# Strand, helix and loop: designing a minibinder against a LytTR family regulator

The target was a LytTR family transcriptional regulator from *Dielma fastidiosa*, possibly a single domain of it; LytTR domains are known for binding DNA.

Target sequence: MKIWLRKSDKISENNIEIYYNGQNDRSIKQIMKIIRLYDTRLKAYDDQHNMFLIPIPLIYYIECVDNKVFIYTKDEVYRSHERFTELKNSYASEGLIQINKNTLVNKIHIQSIQIEKECRRKLFLNNDESLIVNRKYSKQFSI

The binder was a minibinder of 71 residues.

Starting design: EYFFEIRSRSEVDAINIADLIADPILNMIVAEIGPENFDRSDWEVREELEEEEDEDGRTYTVYLTVRRRER

Predicted structure:
Amino acid sequence: MKIWLRKSDKISENNIEIYYNGQNDRSIKQIMKIIRLYDTRLKAYDDQHNMFLIPIPLIYYIECVDNKVFIYTKDEVYRSHERFTELKNSYASEGLIQINKNTLVNKIHIQSIQIEKECRRKLFLNNDESLIVNRKYSKQFSI
Amino acid sequence: EYFFEIRSRSEVDAINIADLIADPILNMIVAEIGPENFDRSDWEVREELEEEEDEDGRTYTVYLTVRRRER
């Protein structure tokens, strides 16, 4: 089975076409959500102060440490100049969900969830990292 | 077997999208068989990049295959 996916020439000037022979089910719907979110970009900075516009789906998690906001991708760590609360509020509907006071995780990169004591959860990410969901935030992972 | 062709005028975007597609496919497989039964080494994720030039410029194609290894 093949599906054509094309992006308009808006913020991203690129047309993307995707053809696939997979099953027509949940995985295809999830893939389409990722493609739609690819045009949503977050401003981030490296150690040399170069600015990058990072597509939201490329972000694994965002962590606030000592009032500094760090953005973790597959291979790089960037700084955000926005406040953690602003990112939390702006991108909750784009799949960046809060798991403790200072961490947002991108749910598309969660490979599996392990139940922990006291209503906590351990999230295993596709990059072999793991994160802890505190009890206050565990409702989103109820299984 | 899952097979995708991702075509874009941007090489970086074609590669990024292919990488992003692989994760939900693998995650679906983990959910189906259970995390305790999943061995990543049983699964091949293959990406091949191809470029084409025409009158309008270059087009980049990433061929993504996700399949179970025969052994």

Structures and outcomes alike were computed, not measured: a structure prediction model's confidence in the interface stood in for the effect of each sequence change. Whether any of these designs really binds is unknown.

The starting design met the target with two elements. Its first strand ran alongside a target strand, with backbone hydrogen bonds from the binder's F3, E5 and R7 to the target's N21, Y19 and E17. Its first helix laid I17, L20, I21 and I25 over a greasy surface that included the target's I31, I34, Y38 and L58. Polar residues worked around that core: D13 and N16 hydrogen-bonded to the target's Y38, D23 to H109, and N27 to N126 and the backbone of I110. Each variant below carried one edit to the template, meaning the best design so far, and was compared with it.

1. The first variant carried E5L, in the middle of the binder's first strand. E5 paired with the target's Y19 through its backbone, while its side chain lay against the same tyrosine. Binding after E5L was predicted to be stronger, and L5 entered the template. The new leucine kept both the pairing and the packing on Y19. A likely reason is that an uncharged, greasy side chain suits the tyrosine's ring better than a carboxylate does. Elsewhere, E1 gained a backbone hydrogen bond to N21, and D23 gained one to Y60.

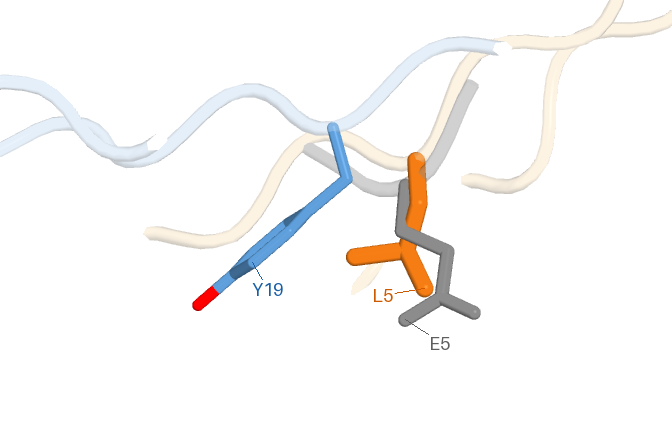
Close-up of E5L with target residue Y19, the old side chain in gray, the new one in orange and the target's residue in blue. Each close-up shows one of several predicted models, with close polar atoms joined by dashes; the text follows the consensus of the predictions, so the two can differ.

2. The next variant carried D23Q, on the binder's first helix. In the template, D23 hydrogen-bonded to the target's Y60 and H109 and rested against N126. D23Q appeared detrimental to binding in the prediction, so D23 stayed. Q23 still rested against N126 but lost both hydrogen bonds. Nearby, N27 lost its bonds to the backbone of I108 and I110, and a new salt bridge between the binder's D13 and the target's R41 did not make up the difference. The glutamine is longer and carries no charge, which probably suits this polar pocket less well than the compact, acidic aspartate.

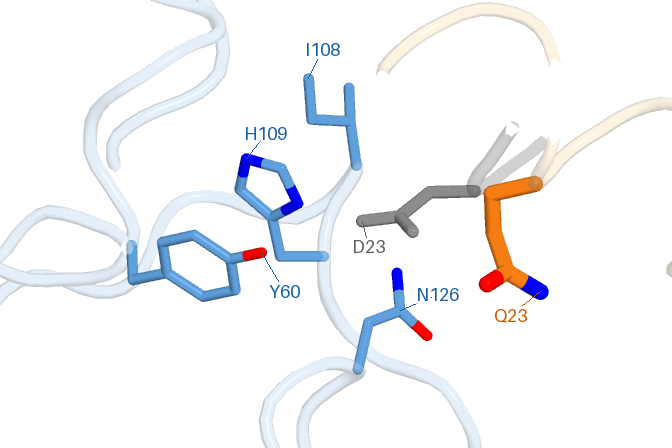
Close-up of D23Q with target residues Y60, I108, H109 and N126.

3. F3Y came next, near the start of the binder's first strand. F3 was tied to the target's N21 by backbone hydrogen bonds, and its ring lay against the same residue. Owing to F3Y, the modelled complex weakened, and the template kept F3. Y3 lost the listed bonds to N21 and made only slight contact with Y19 and Y20. The two rings are nearly the same size, so the tyrosine's added polarity is the likelier cause.

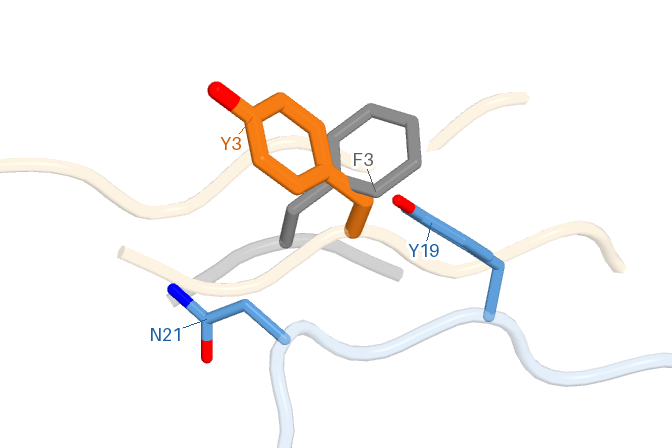
Close-up of F3Y with target residues Y19 and N21.

4. Another variant changed the same residue, this time with F3H. The phenylalanine being replaced had the same backbone bonds and packing on the target's N21. Binding after F3H was predicted to be weaker, and F3 was retained again. H3 kept the strand pairing with N21 but lost the additional backbone bond and the packing. Like tyrosine, histidine is aromatic but more polar than phenylalanine, which suggests that this position prefers a purely greasy ring.

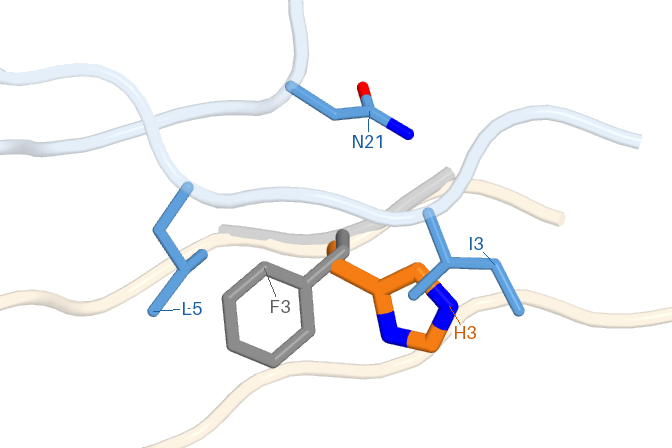
Close-up of F3H with target residues I3, L5 and N21.

5. F4T fell one residue further along the strand. F4 packed on the target's Y20 and I31, linking the strand's edge to the helix behind it. F4T appeared strongly detrimental to binding in the prediction, and the template was unchanged. T4 only grazed I18. The binder's I6 also lost its packing on I18, and D23 lost its hydrogen bonds to Y60 and H109. Threonine is much smaller and more polar, so it probably could not fill the space the phenyl ring had occupied.

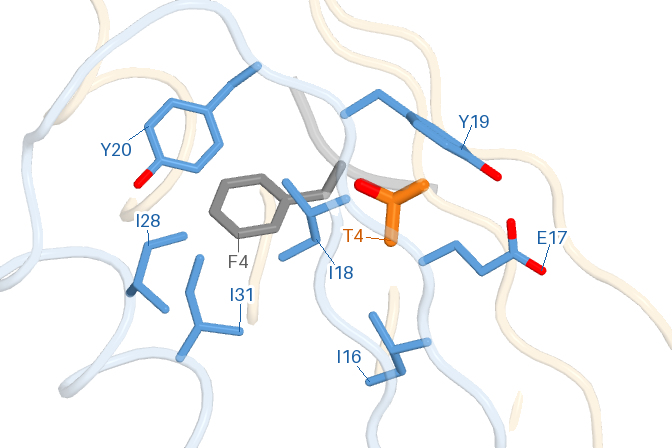
Close-up of F4T with target residues I16, E17, I18, Y19, Y20, I28 and I31.

6. I6K was also on the first strand. I6 packed on the target's I18, one greasy side chain against another. Owing to I6K, the complex was predicted to weaken greatly, and I6 stayed in the template. The model could not place this variant's interface reliably, so no new contacts can be read from it. The likely reason is the cost of putting a positive charge where a greasy side chain had met an isoleucine.

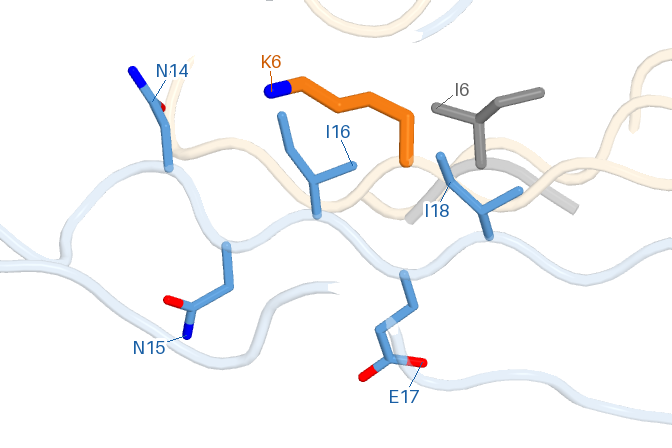
Close-up of I6K with target residues N14, N15, I16, E17 and I18.

7. The next edit, F38T, lay in a loop after the first helix. F38 was at the margin of the interface, just reaching the target's Q111. Binding after F38T was predicted to be weaker, so the template kept F38. T38 had no lasting contact with the target, and the whole binder shifted. E1 and F3 lost their hydrogen bonds to N21, while Y2 came to pack on Y20, F4 on I18, and D13 formed a salt bridge with R41. Losing a large aromatic side chain may have loosened this edge, though the shift makes the cause hard to isolate.

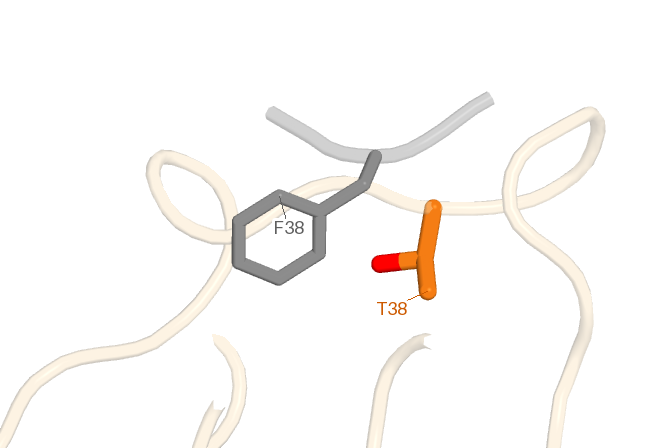
Close-up of F38T, with the old binder laid onto the new pose and no target residue close enough to be drawn.

8. D13Y changed a residue near the start of the binder's first helix. D13 hydrogen-bonded to the target's Y38 and rested against it. D13Y appeared detrimental to binding in the prediction, and D13 remained. Y13 packed on both I16 and Y38 but lost the hydrogen bond. I6 also lost its packing on I18, and N16 its packing on L58, while D23 gained contact with H109. A bulky ring in place of a small acid probably disturbed the neighboring fit more than its own packing repaid.

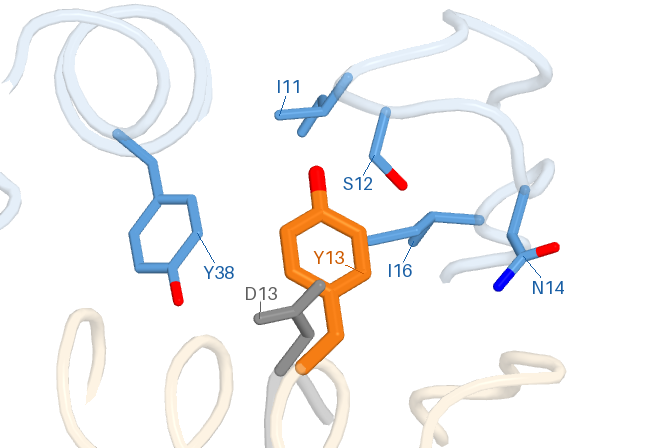
Close-up of D13Y with target residues I11, S12, N14, I16 and Y38.

9. L20E was in the middle of the same helix. L20 sat at the heart of the greasy contact, packed on the target's I34, Y38, P57 and L58. Owing to L20E, the complex was predicted to weaken greatly, and the leucine stayed. Again the model gave no dependable placement, so the glutamate's contacts cannot be described. Burying a negative charge among these mostly greasy residues is the probable cost.

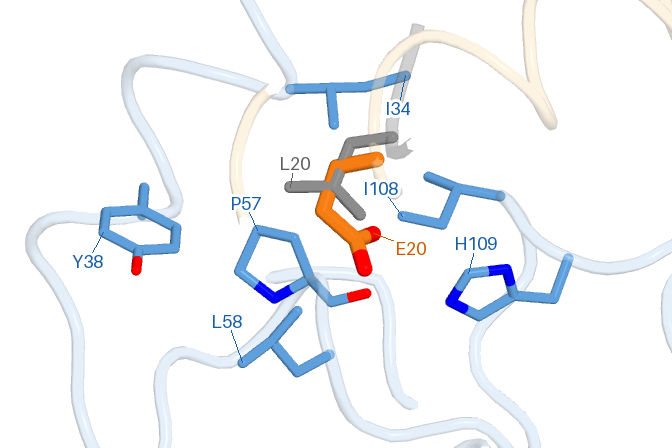
Close-up of L20E with target residues I34, Y38, P57, L58, I108 and H109.

10. L5V returned to the residue changed in the first variant. L5 paired with the target's Y19 through its backbone and packed on its side chain. Binding after L5V was predicted to be weaker, and L5 was kept. V5 preserved both contacts, but E1 and F3 each lost a backbone hydrogen bond to N21, and I6 lost its packing on I18. Valine is greasy but smaller, so it may cover Y19 less fully than leucine.

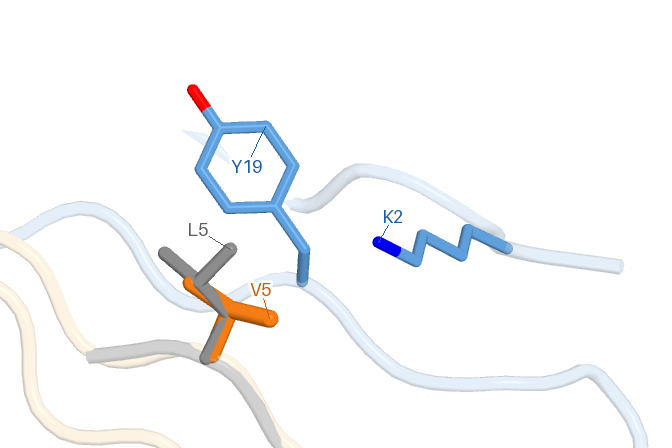
Close-up of L5V with target residues K2 and Y19.

11. S10N altered the loop between the binder's first strand and first helix. S10 had no lasting contact with the target. S10N appeared beneficial to binding in the prediction, and N10 joined L5 in the template. The asparagine did not touch the target either, and no other contact changed noticeably. The contacts therefore leave the gain unexplained.

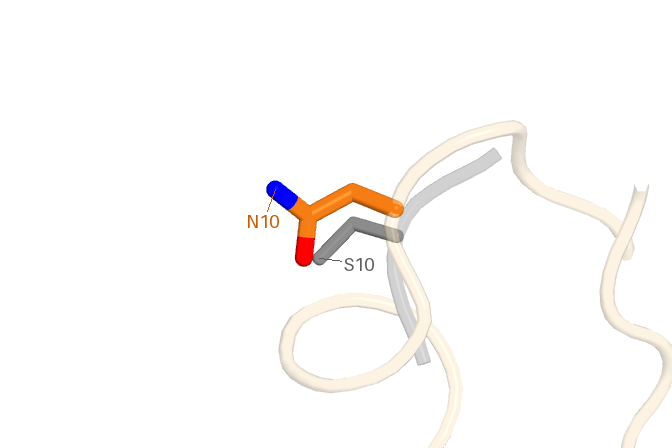
Close-up of S10N, with no target residue close enough to be drawn.

12. E11K was next door, at the start of the helix. E11 likewise had no lasting contact with the target. Owing to E11K, the modelled complex strengthened, and K11 joined L5 and N10 in the template. The lysine itself stayed clear of the target. Elsewhere, F4 now packed on I28 and F38 on Q111. The edit reversed a charge, but the contacts do not show how that would have produced these distant changes.

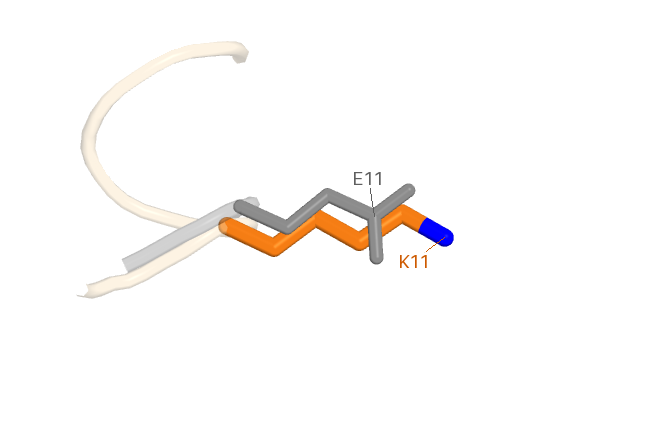
Close-up of E11K, with no target residue close enough to be drawn.

13. F3H was tried again, now on the updated template. F3 still paired with the target's N21 and packed on it, and its backbone also hydrogen-bonded to N24. Binding after F3H was once more predicted to be weaker, so F3 stayed. This time H3 kept every one of those contacts, and P24 even gained packing on I31. The contacts do not explain the loss, though histidine's greater polarity remains a plausible reason.

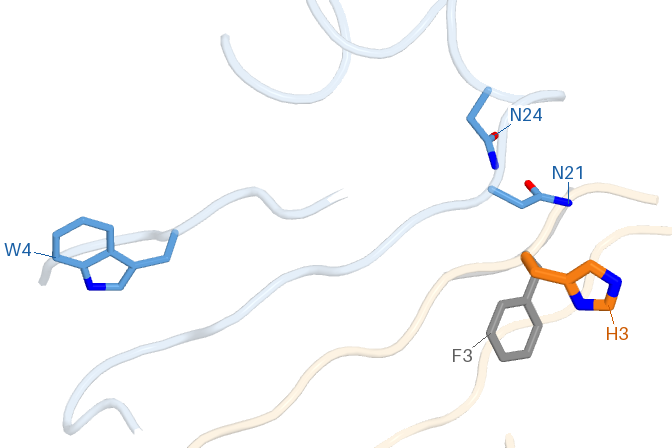
Close-up of F3H on the updated template with target residues W4, N21 and N24.

14. N27D was on the binder's first helix. N27 was a polar anchor: its side chain hydrogen-bonded to the backbone of the target's I108 and I110 and to N126, and it also packed on Q111. N27D appeared strongly detrimental to binding in the prediction, and N27 was retained. D27 lost all of those contacts and only brushed Q30. D23 exchanged its bonds to Y60 and H109 for one to N126, and I17 lost its packing on I35. Aspartate is about the same size as asparagine, so the likely culprit is a negative charge in place of a neutral amide.

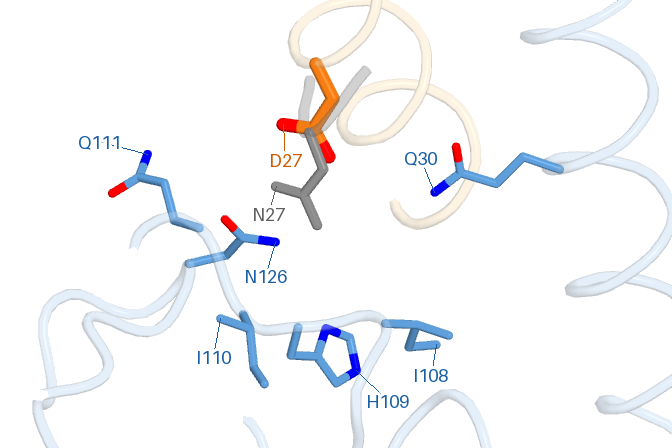
Close-up of N27D with target residues Q30, I108, H109, I110, Q111 and N126.

15. R7N was toward the end of the first strand. R7 paired with the target's E17 through its backbone and formed a salt bridge with the same residue. Owing to R7N, the complex was predicted to weaken greatly, and R7 stayed. N7 kept the backbone pairing but lost the salt bridge, and I25's new packing on I31 did not compensate. Asparagine is shorter and has no positive charge to offer the glutamate, which probably accounts for much of the loss.

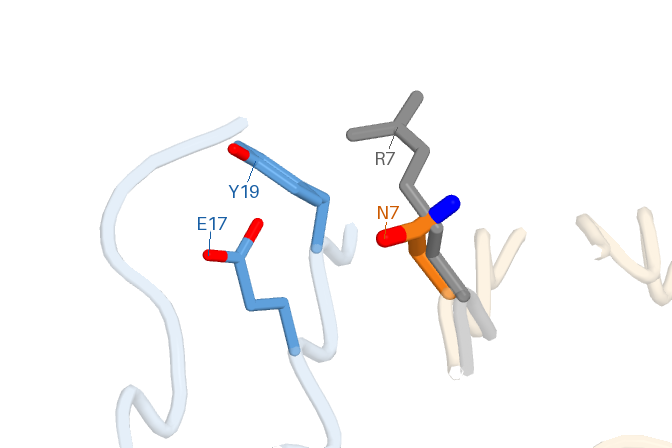
Close-up of R7N with target residues E17 and Y19.

16. E1Q was at the binder's first residue. E1 touched the target through a backbone hydrogen bond to N21. Binding after E1Q was predicted to be weaker, and E1 remained. Q1 made the same backbone bond, so the contacts do not account for the result. The lost negative charge is the most obvious difference, but its role is uncertain.

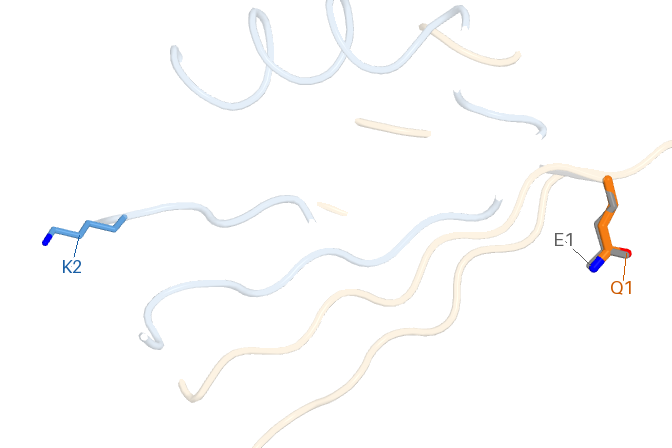
Close-up of E1Q with target residue K2.

17. F38M returned to the loop after the first helix. By now F38 packed on the target's Q111. F38M appeared strongly detrimental to binding in the prediction, so F38 was kept. M38 had no lasting contact with the target. F3 lost its backbone bonds to N21, and Y2 its packing on Q23, while D13 formed a salt bridge with R41. Methionine is greasy but not aromatic, so together with F38T this suggests that the ring itself matters here.

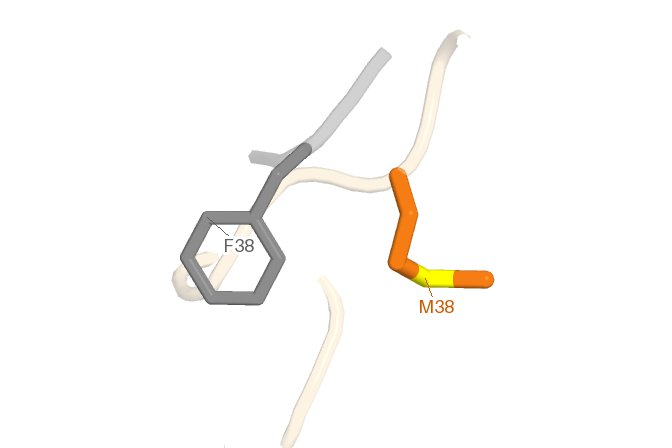
Close-up of F38M, with the old binder laid onto the new pose and no target residue close enough to be drawn.

The best design overall combined E5L, S10N and E11K, and its predicted binding was far stronger than that of the starting design.

Final design: EYFFLIRSRNKVDAINIADLIADPILNMIVAEIGPENFDRSDWEVREELEEEEDEDGRTYTVYLTVRRRER

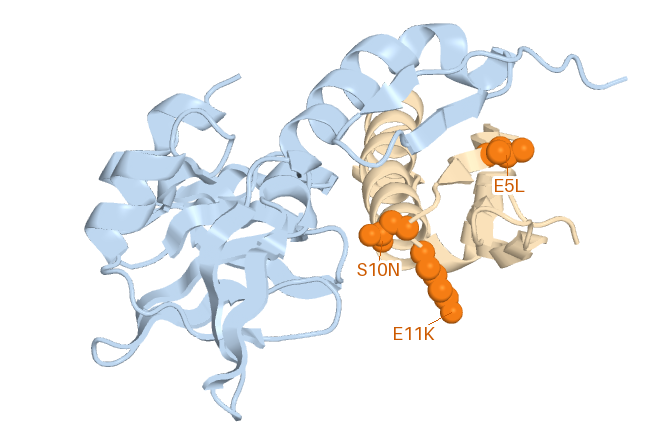
The whole final complex, with the target in pale blue, the binder in pale orange and the side chains that differ from the start as orange spheres.

**What this target wants from a binder**

The predictions favor a binder strand that pairs with the target's E17, Y19 and N21. Along it, they favor phenylalanine at positions 3 and 4, leucine at 5, isoleucine at 6 and arginine at 7, where the positive charge can meet E17. Polar replacements at 3, a small one at 4 and a charged one at 6 all lowered the prediction. At position 5, leucine did better than either glutamate or the smaller valine.

On the helix, L20 needs to stay greasy where it faces P57 and L58. I17 and I21 also pack on the target's greasy surface, but neither was tested. The polar positions appear exacting: aspartate was favored at 13 and 23, near Y38 and near Y60 and H109, and asparagine at 27, beside I108, I110 and N126. At 27, even the similarly sized aspartate was costly.

At the edge, the predictions favor an aromatic ring at position 38, by Q111, and glutamate at position 1. Asparagine at 10 and lysine at 11 helped without touching the target, for reasons the contacts do not reveal. Above all, the predictions advise against placing charge in the greasy core or removing the side chains that pair with the target's polar groups.